Scientist: How does a binder grip a site where lysines, exposed backbone and a hydrophobic patch lie side by side? The target is the Phage-Barnase-EndoU-ColicinE5/D-RelE like nuclease 4 domain-containing protein of Ligilactobacillus salivarius.

Its sequence is: MAISKIDFDKLKKGFELYDNYFKNYEYTYLYRVGNEDKTLVVRFSKANFQHLTGLSYYRGPKKFYEDLADNRIDINNLNYDKNGFSRLKLSVIENLEMLIGDMARVSESGKFRHLSYDSLIRSNKAILAIACKGLKSFSIPISLLALRQEKIHITAYNVLEIKRQNLIQEN

The starting 79-residue minibinder is: MEKKYTKEELLEIYVEKAGLPKDPNDPIVMQVSDSLGELLGDKDKVSLSDMIDFARNEDDNIIRYLINEAIKAVKKIES

Modelled complex:
């Protein structure tokens, strides 16, 4: 089923936030578990945005991003996922800024609706989260979780500090 | 003369050498598969030289990282 115009407007708002504050940045979250300080390092790229939305696009994740950036998306080519989870993700995607400021919290490994994750970047009021999987040196985003409509408890740890680094190499 | 690999061969080499889960539905495996799709484009096969050239010109930091890991895995096979 093709995306609605209302949901496309939400997508565009989330895209603007992602493009300005996430794409091509590495974020380091310092957080505390008991008496131990730990770090979560996450990198964001163009292709990850489609994975966060859960929408289906025939040209693939990188071209999804580029076509959005250039206003080349025909709504009829964007489809909800079969289970309707992308509609829920779009309901919270314009709140992405909560995940990079004072409201950010970190959760460790767990599972949400059959999705296993190594970490979450979560909002303090459990509105949304980005689920991440770990690679050798950093984690990557795999999904956006809409938490507000779930009455589940996911333990979240306080973030002591957030650092970001631009990954674009300068000459 | 240079050996060439299909997308499926590269995915298998990557999963084995990088120690990824052997689950095609694993989110990391899926992102690796998507990155290999970008590498291959319309081609059926690519060589190690093609992979290196792609990684040098790729602007997506995660795609570039994943293709560089594939390069490392292929180098282990060809050594």
């Amino acid at each position: 089923m093709a995306i609605s115009k209302i949901d496309f407007d939400k997508l565009k708002k989330g895209f603007e936030l992602y493009d300005n504050y996430f794409k091509n940045y590495e974020y380091t979250y310092l957080y505390r578990v008991g008496n131990e300080d730990k770090t979560l390092v996450v990198r964001f790229s163009k292709a990850n945005f489609q994975h966060l939305t859960g929408l289906s696009y025939y040209r693939g994740p990188k071209k999804f991003y580029e076509d959005l950036a250039d206003n080349r998306i025909d709504i009829n080519n964007l489809n909800y996922d079969k289970n309707g989870f992308s509609r829920l993700k779009l309901s919270v995607i314009e709140n992405l800024e909560m995940l990079i400021g004072d409201m950010a919290r970190v959760s460790e490994s767990g599972k949400f609706r059959h999705l296993s994750y190594d970490s979450l970047i979560r909002s303090n009021k459990a509105i949304l989260a980005i689920a991440c999987k770990g690679l050798k040196s950093f984690s990557i985003p795999i999904s956006l979780l809409a938490l507000r409509q779930e009455k589940i408890h996911i333990t979240a740890y306080n973030v002591l500090e957030i650092k970001r680094q631009n990954l674009i190499q300068e000459n | 003369m240079e050996k060439k690999y299909t997308k499926e061969e590269l995915l298998e080499i990557y999963v084995e050498k990088a120690g990824l889960p052997k689950d095609p539905n694993d989110p990391i495996v899926m992102q690796v598969s998507d990155s290999l799709g970008e590498l291959l484009g319309d081609k059926d096969k690519v060589s190690l030289s093609d992979m290196i050239d792609f990684a040098r010109n790729e602007d997506d930091n995660i795609i570039r990282y994943l293709i560089n890991e594939a390069i490392k895995a292929v180098k282990k096979i060809e050594s």

Colleague: All structures and binding changes here are computed, not measured. The binder meets the site with helices 2 and 4 and an acidic loop, Glu58 to Asp60. Each step modifies the parent, the best design so far.

Scientist: What does p.Asp34Tyr/p.Glu58Asp/p.Asp60Asn do to the binder?

Colleague: Computed binding goes down sharply. In the parent, Asp34 touches target Pro61, Glu58 pairs with target Lys62, and Asp60 hydrogen-bonds to target Ser45 and the Lys46 and Ala47 backbone. The variant has no reliable placement, so the cause is unclear.

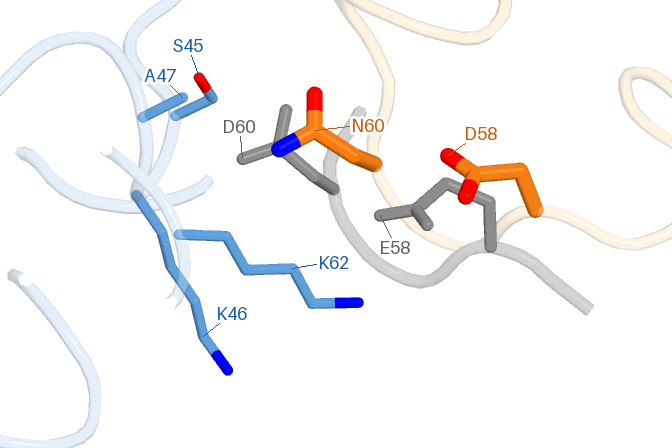
Binder p.Asp60Asn/p.Glu58Asp by target Ser45, Lys46, Ala47 and Lys62, with old side chains gray, new ones orange and target residues blue. Each close-up shows one of several predicted models, with close polar atoms joined by dashes; the text follows the consensus of the predictions, so the two can differ.

Scientist: And p.Asp60Ser/p.Asn61His?

Colleague: It is predicted to be very harmful. The docking is uncertain, but both original residues bond to target backbone, Asn61 at target Phe44, and those bonds may demand precise geometry.

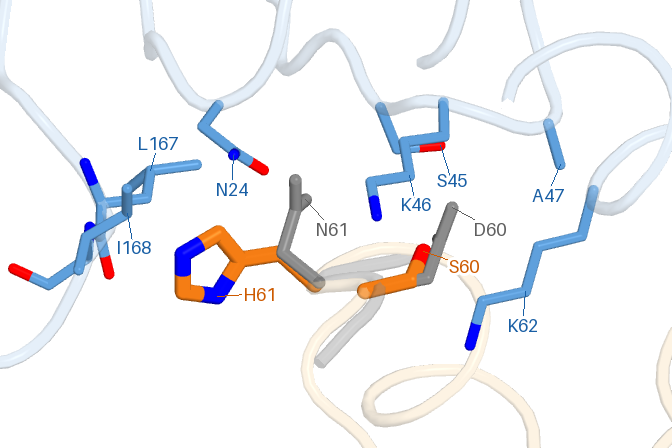
Binder p.Asp60Ser/p.Asn61His overlaid on the parent's pose, near target Ser45 and Lys46.

Scientist: What about p.Glu38Ser/p.Glu58Met/p.Asp60Ile?

Colleague: Predicted binding is greatly reduced, with no trustworthy pose. Stripping acids from around target Lys62 and Ser45 plausibly costs both charge attraction and hydrogen bonds.

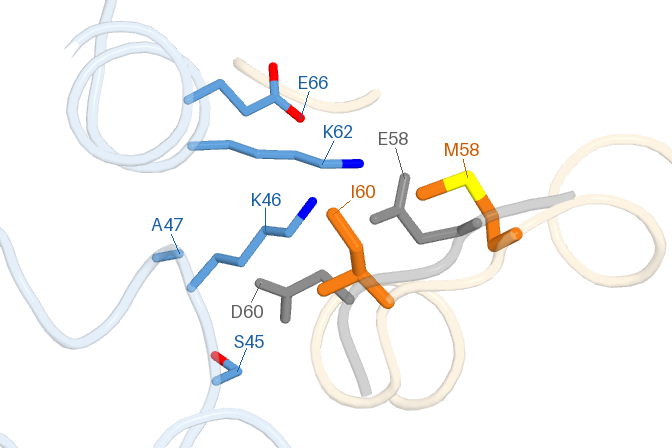
Binder p.Glu58Met/p.Asp60Ile overlaid on the parent's pose, near target Ser45 and Lys62.

Scientist: And p.Asp60Glu/p.Asn61Asp?

Colleague: That is predicted to be neutral, so the parent stays. Glu60 still bonds to target Ser45 and the Ala47 backbone, suggesting that either acid can serve. Asp61 trades the backbone bond for contact with target Phe138, and the binder shifts, gaining some contacts and losing others.

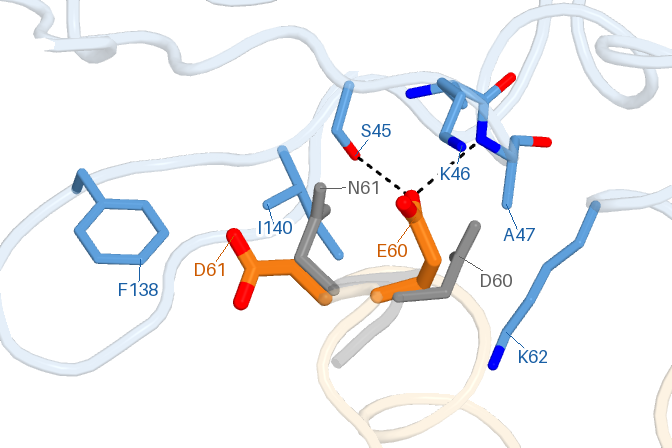
Binder p.Asp60Glu/p.Asn61Asp near target Ser45 and Phe138, with the parent overlaid on the new pose.

Scientist: How does p.Gln31Tyr/p.Asp59Ala/p.Ile63Val fare?

Colleague: Computed binding drops steeply, leaving no dependable pose. The parent's Gln31 bonds to target Asn48 and the Pro141 backbone, Asp59 pairs with target Lys46 and Lys62, and Ile63 touches the latter. Disturbing any of them could matter.

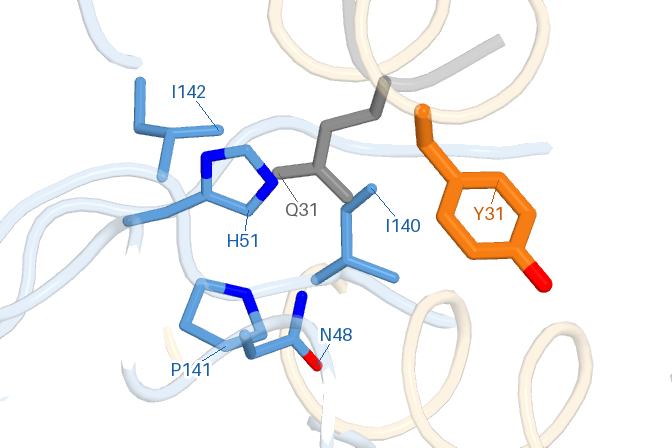
Binder p.Gln31Tyr overlaid on the parent's pose, near target Asn48, His51 and Pro141.

Scientist: And p.Asp26Phe/p.Asp34Thr/p.Leu66Phe?

Colleague: It is predicted to be deleterious. Phe26 only grazes target Lys133, Thr34 keeps target Pro61, and Phe66 gains packing against target Leu135 and Ile140. The lost negative charge, or binder Lys72 approaching target Lys136, may outweigh that gain.

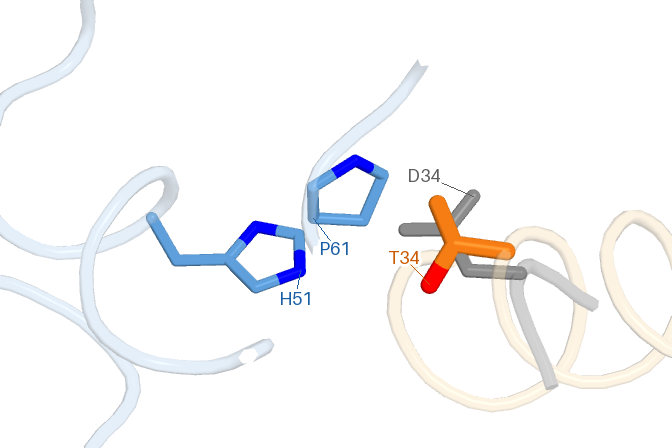
Binder p.Asp34Thr beside target His51 and Pro61.

Scientist: What of p.Glu38Asp/p.Asn61Trp?

Colleague: Predicted binding is reduced. Asp38 nearly loses target Lys62, while Trp61 keeps the backbone bond and spreads over target Arg43, Phe138 and their neighbors. These contacts don't clearly explain the decline.

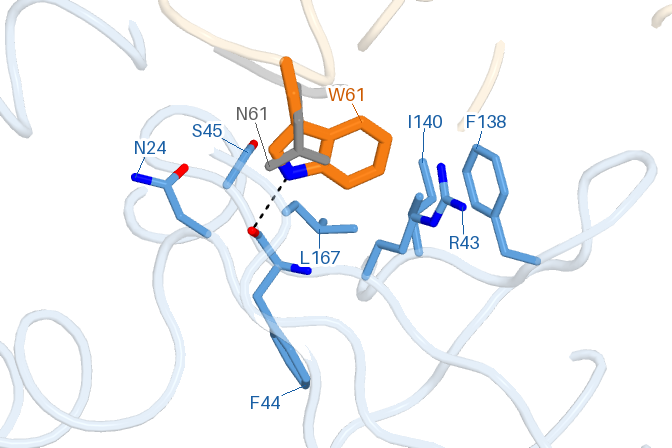
Binder p.Asn61Trp among target Arg43, Phe44, Phe138 and Leu167.

Scientist: And p.Gly19Lys/p.Gln31His/p.Ile62Leu?

Colleague: Computed binding goes up, and this becomes the parent. Lys19 makes no lasting contact. His31 gives up glutamine's hydrogen bonds and rests against target His51 and Ile140. Leu62 keeps target Ile140 but leaves Phe44 and Ser45. Binder Asn61 now touches that serine and bonds to target Asn24, while Asp60 loses its bond to the serine. Leucine, branching farther from the backbone, may give Asn61 room, though no substitution is isolated.

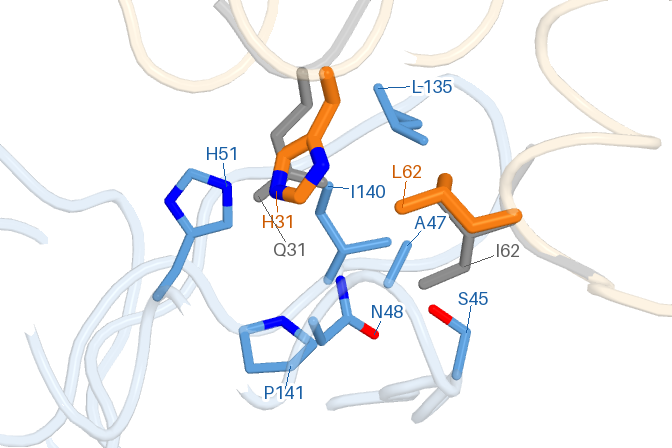
Binder p.Gln31His/p.Ile62Leu near target Ser45, His51 and Ile140.

Scientist: What does p.Glu38Asp/p.Asp44Lys do?

Colleague: It is predicted to be beneficial and is carried forward as the parent. The shorter Asp38 loses a salt bridge to target Lys63 and only brushes Lys62, His31 leaves target Ile140, and position 44 has no stable contact either way. The contacts leave this gain unexplained.

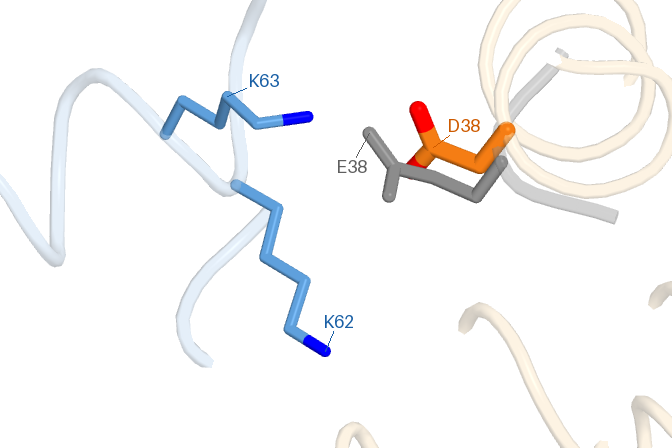
Binder p.Glu38Asp beside target Lys62 and Lys63.

Scientist: And p.Asp38Glu/p.Leu62Ile/p.Ala70Leu?

Colleague: Predicted binding is much reduced. Glu38 regains target Lys62, and Leu70 stays clear of the target. Ile62 reaches target Arg43, Phe44 and Ser45, while binder Asn61 loses that serine, which could reflect crowding.

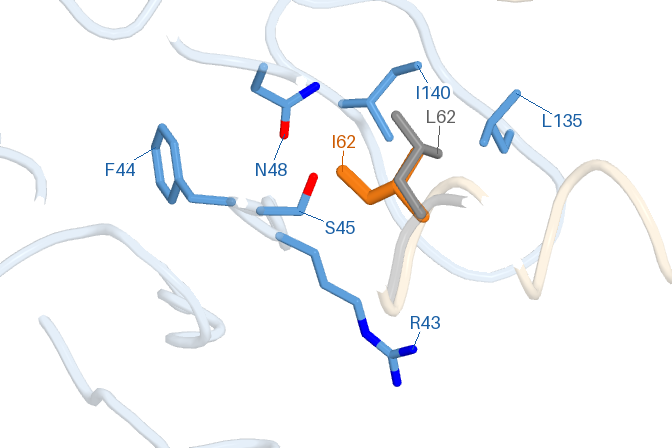
Binder p.Leu62Ile near target Arg43, Phe44, Ser45 and Ile140.

Scientist: How about p.His31Asn/p.Leu62Ile?

Colleague: This is predicted to be strongly deleterious. Ile62 again takes target Ser45 from Asn61. Asn31 touches target Ile140 instead of His51, and binder Met30 loses that histidine too, so either substitution could contribute.

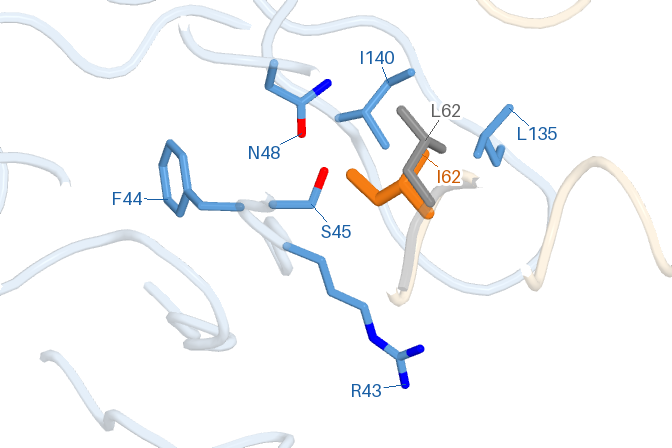
Binder p.Leu62Ile beside target Phe44, Ser45 and Ile140.

Scientist: And p.Asn61Phe/p.Leu62Ile?

Colleague: Computed binding falls a long way. Phe61 packs broadly but lacks asparagine's hydrogen bonds to target Asn24 and Phe44. Ile62 returns to target Ser45, and Asp59 loses its salt bridge to target Lys46.

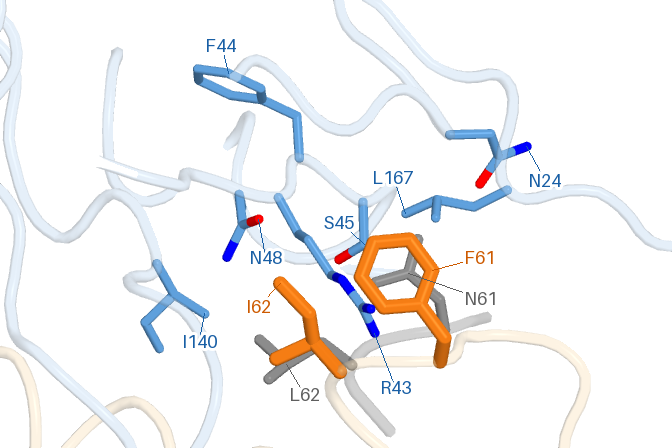
Binder p.Asn61Phe/p.Leu62Ile near target Asn24, Phe44 and Ser45.

Scientist: What about p.Lys44Glu/p.Ala70Leu/p.Ala73Met?

Colleague: Predicted binding is essentially unchanged, and the parent stays. None of these positions holds the target before or after. That hints that Lys44 contributes little to the earlier gain, and Leu70 little to the earlier loss.

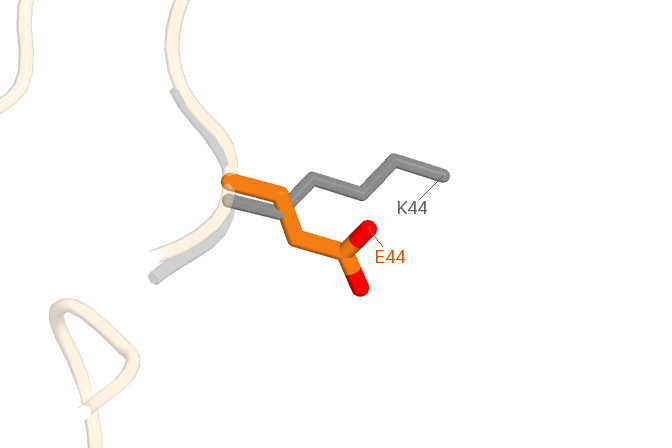
Binder p.Lys44Glu, with no target residue near enough to draw.

Scientist: And p.Met30Arg/p.Asp38Leu/p.Leu62Gln?

Colleague: The step is predicted to be very harmful. Leu38 touches target Lys62, and Gln62 bonds to target Asn48 and the Arg43 backbone. However, Arg30 and His31 lose target His51, and Asn61 loses target Ser45 and Leu167. The new bonds apparently cannot repay the lost packing.

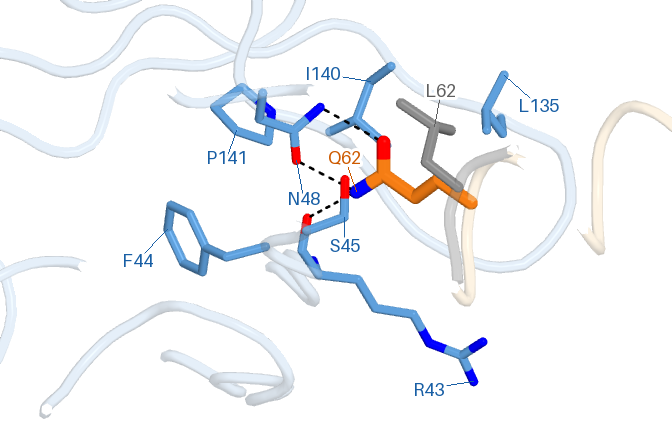
Binder p.Leu62Gln near target Arg43, Ser45 and Asn48.

Scientist: What happens with p.Lys4Glu/p.Glu8Lys/p.Asn61Phe?

Colleague: Computed binding goes down markedly. Positions 4 and 8 lie outside the interface, so the likeliest cause is Phe61, whose ring adds packing but cannot replace the hydrogen bonds to target Asn24 and Phe44.

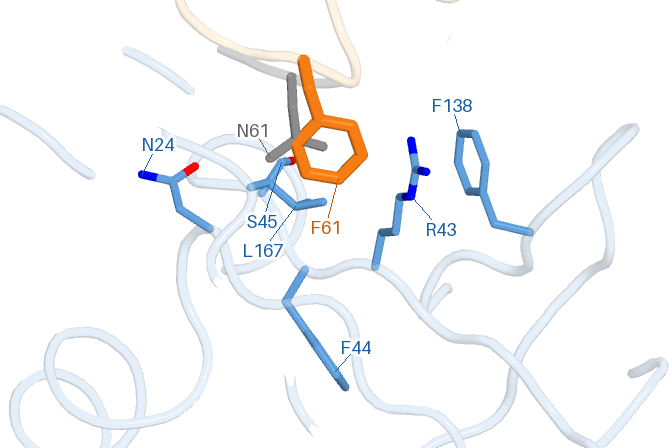
Binder p.Asn61Phe among target Asn24, Phe44 and Phe138.

Scientist: And p.Leu62His/p.Lys72Tyr?

Colleague: Predicted binding is severely reduced, and the binder cannot be placed with confidence. Lys72 has no persistent contact in the parent, so a polar histidine facing hydrophobic target Ile140 is the likelier problem.

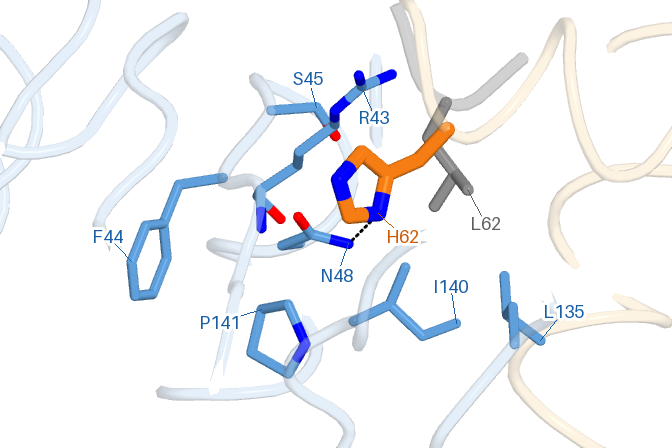
Binder p.Leu62His near target Ser45 and Ile140.

Scientist: What about p.Ile28Val/p.Leu62Val?

Colleague: It is predicted to be highly deleterious. The smaller Val28 keeps target Lys133 but loses Leu135 and Ile140. Val62, branched near the backbone like isoleucine, touches target Ser45 as Asn61 leaves it. Both may count.

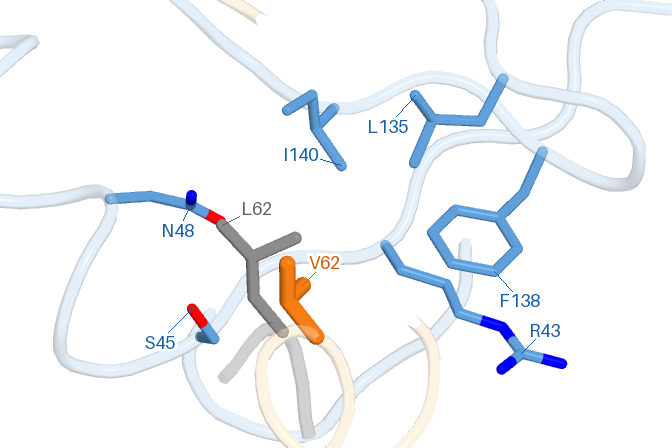
Binder p.Leu62Val near target Ser45, Leu135 and Ile140.

Scientist: Which design comes out best?

Colleague: The one carrying p.Gly19Lys/p.Gln31His/p.Glu38Asp/p.Asp44Lys/p.Ile62Leu. Its predicted binding is greatly improved over the start, and its interface is confidently modelled.

Its sequence is: MEKKYTKEELLEIYVEKAKLPKDPNDPIVMHVSDSLGDLLGDKKKVSLSDMIDFARNEDDNLIRYLINEAIKAVKKIES

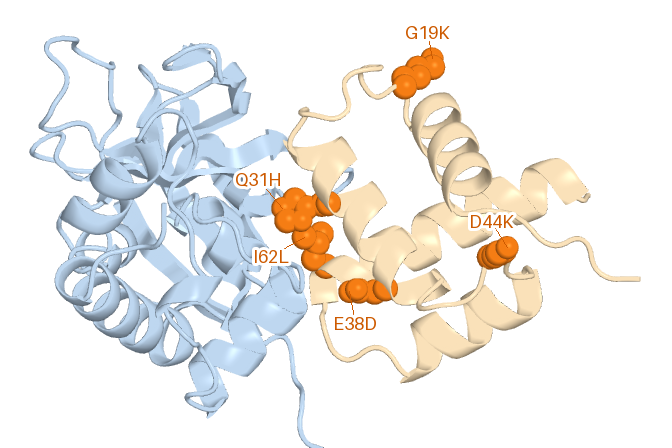
The final complex, with the target pale blue, the binder pale orange and side chains that differ from the start as orange spheres.

Scientist: So what does this target want from a binder?

Colleague: The predictions favor an acidic loop, with Glu58 and Asp59 facing target Lys62, Asp59 also reaching target Lys46, and an acid at 60 bonding to target backbone. They favor Asn61 for its hydrogen bonds to target Asn24 and Phe44, and Leu62 for touching target Ile140 while leaving Ser45 clear.

Around these, Ile28 and Tyr65 cover the target's Leu135, Phe138 and Ile140 patch, Met30 and His31 rest on target His51, and Glu69 pairs with target Lys136.

The predictions argue against removing the loop's acids, placing aromatics at 61, or replacing Leu62 with isoleucine, valine or a polar residue. Because the substitutions come in groups, each preference is an inference, but added contacts alone repeatedly fail to raise computed binding.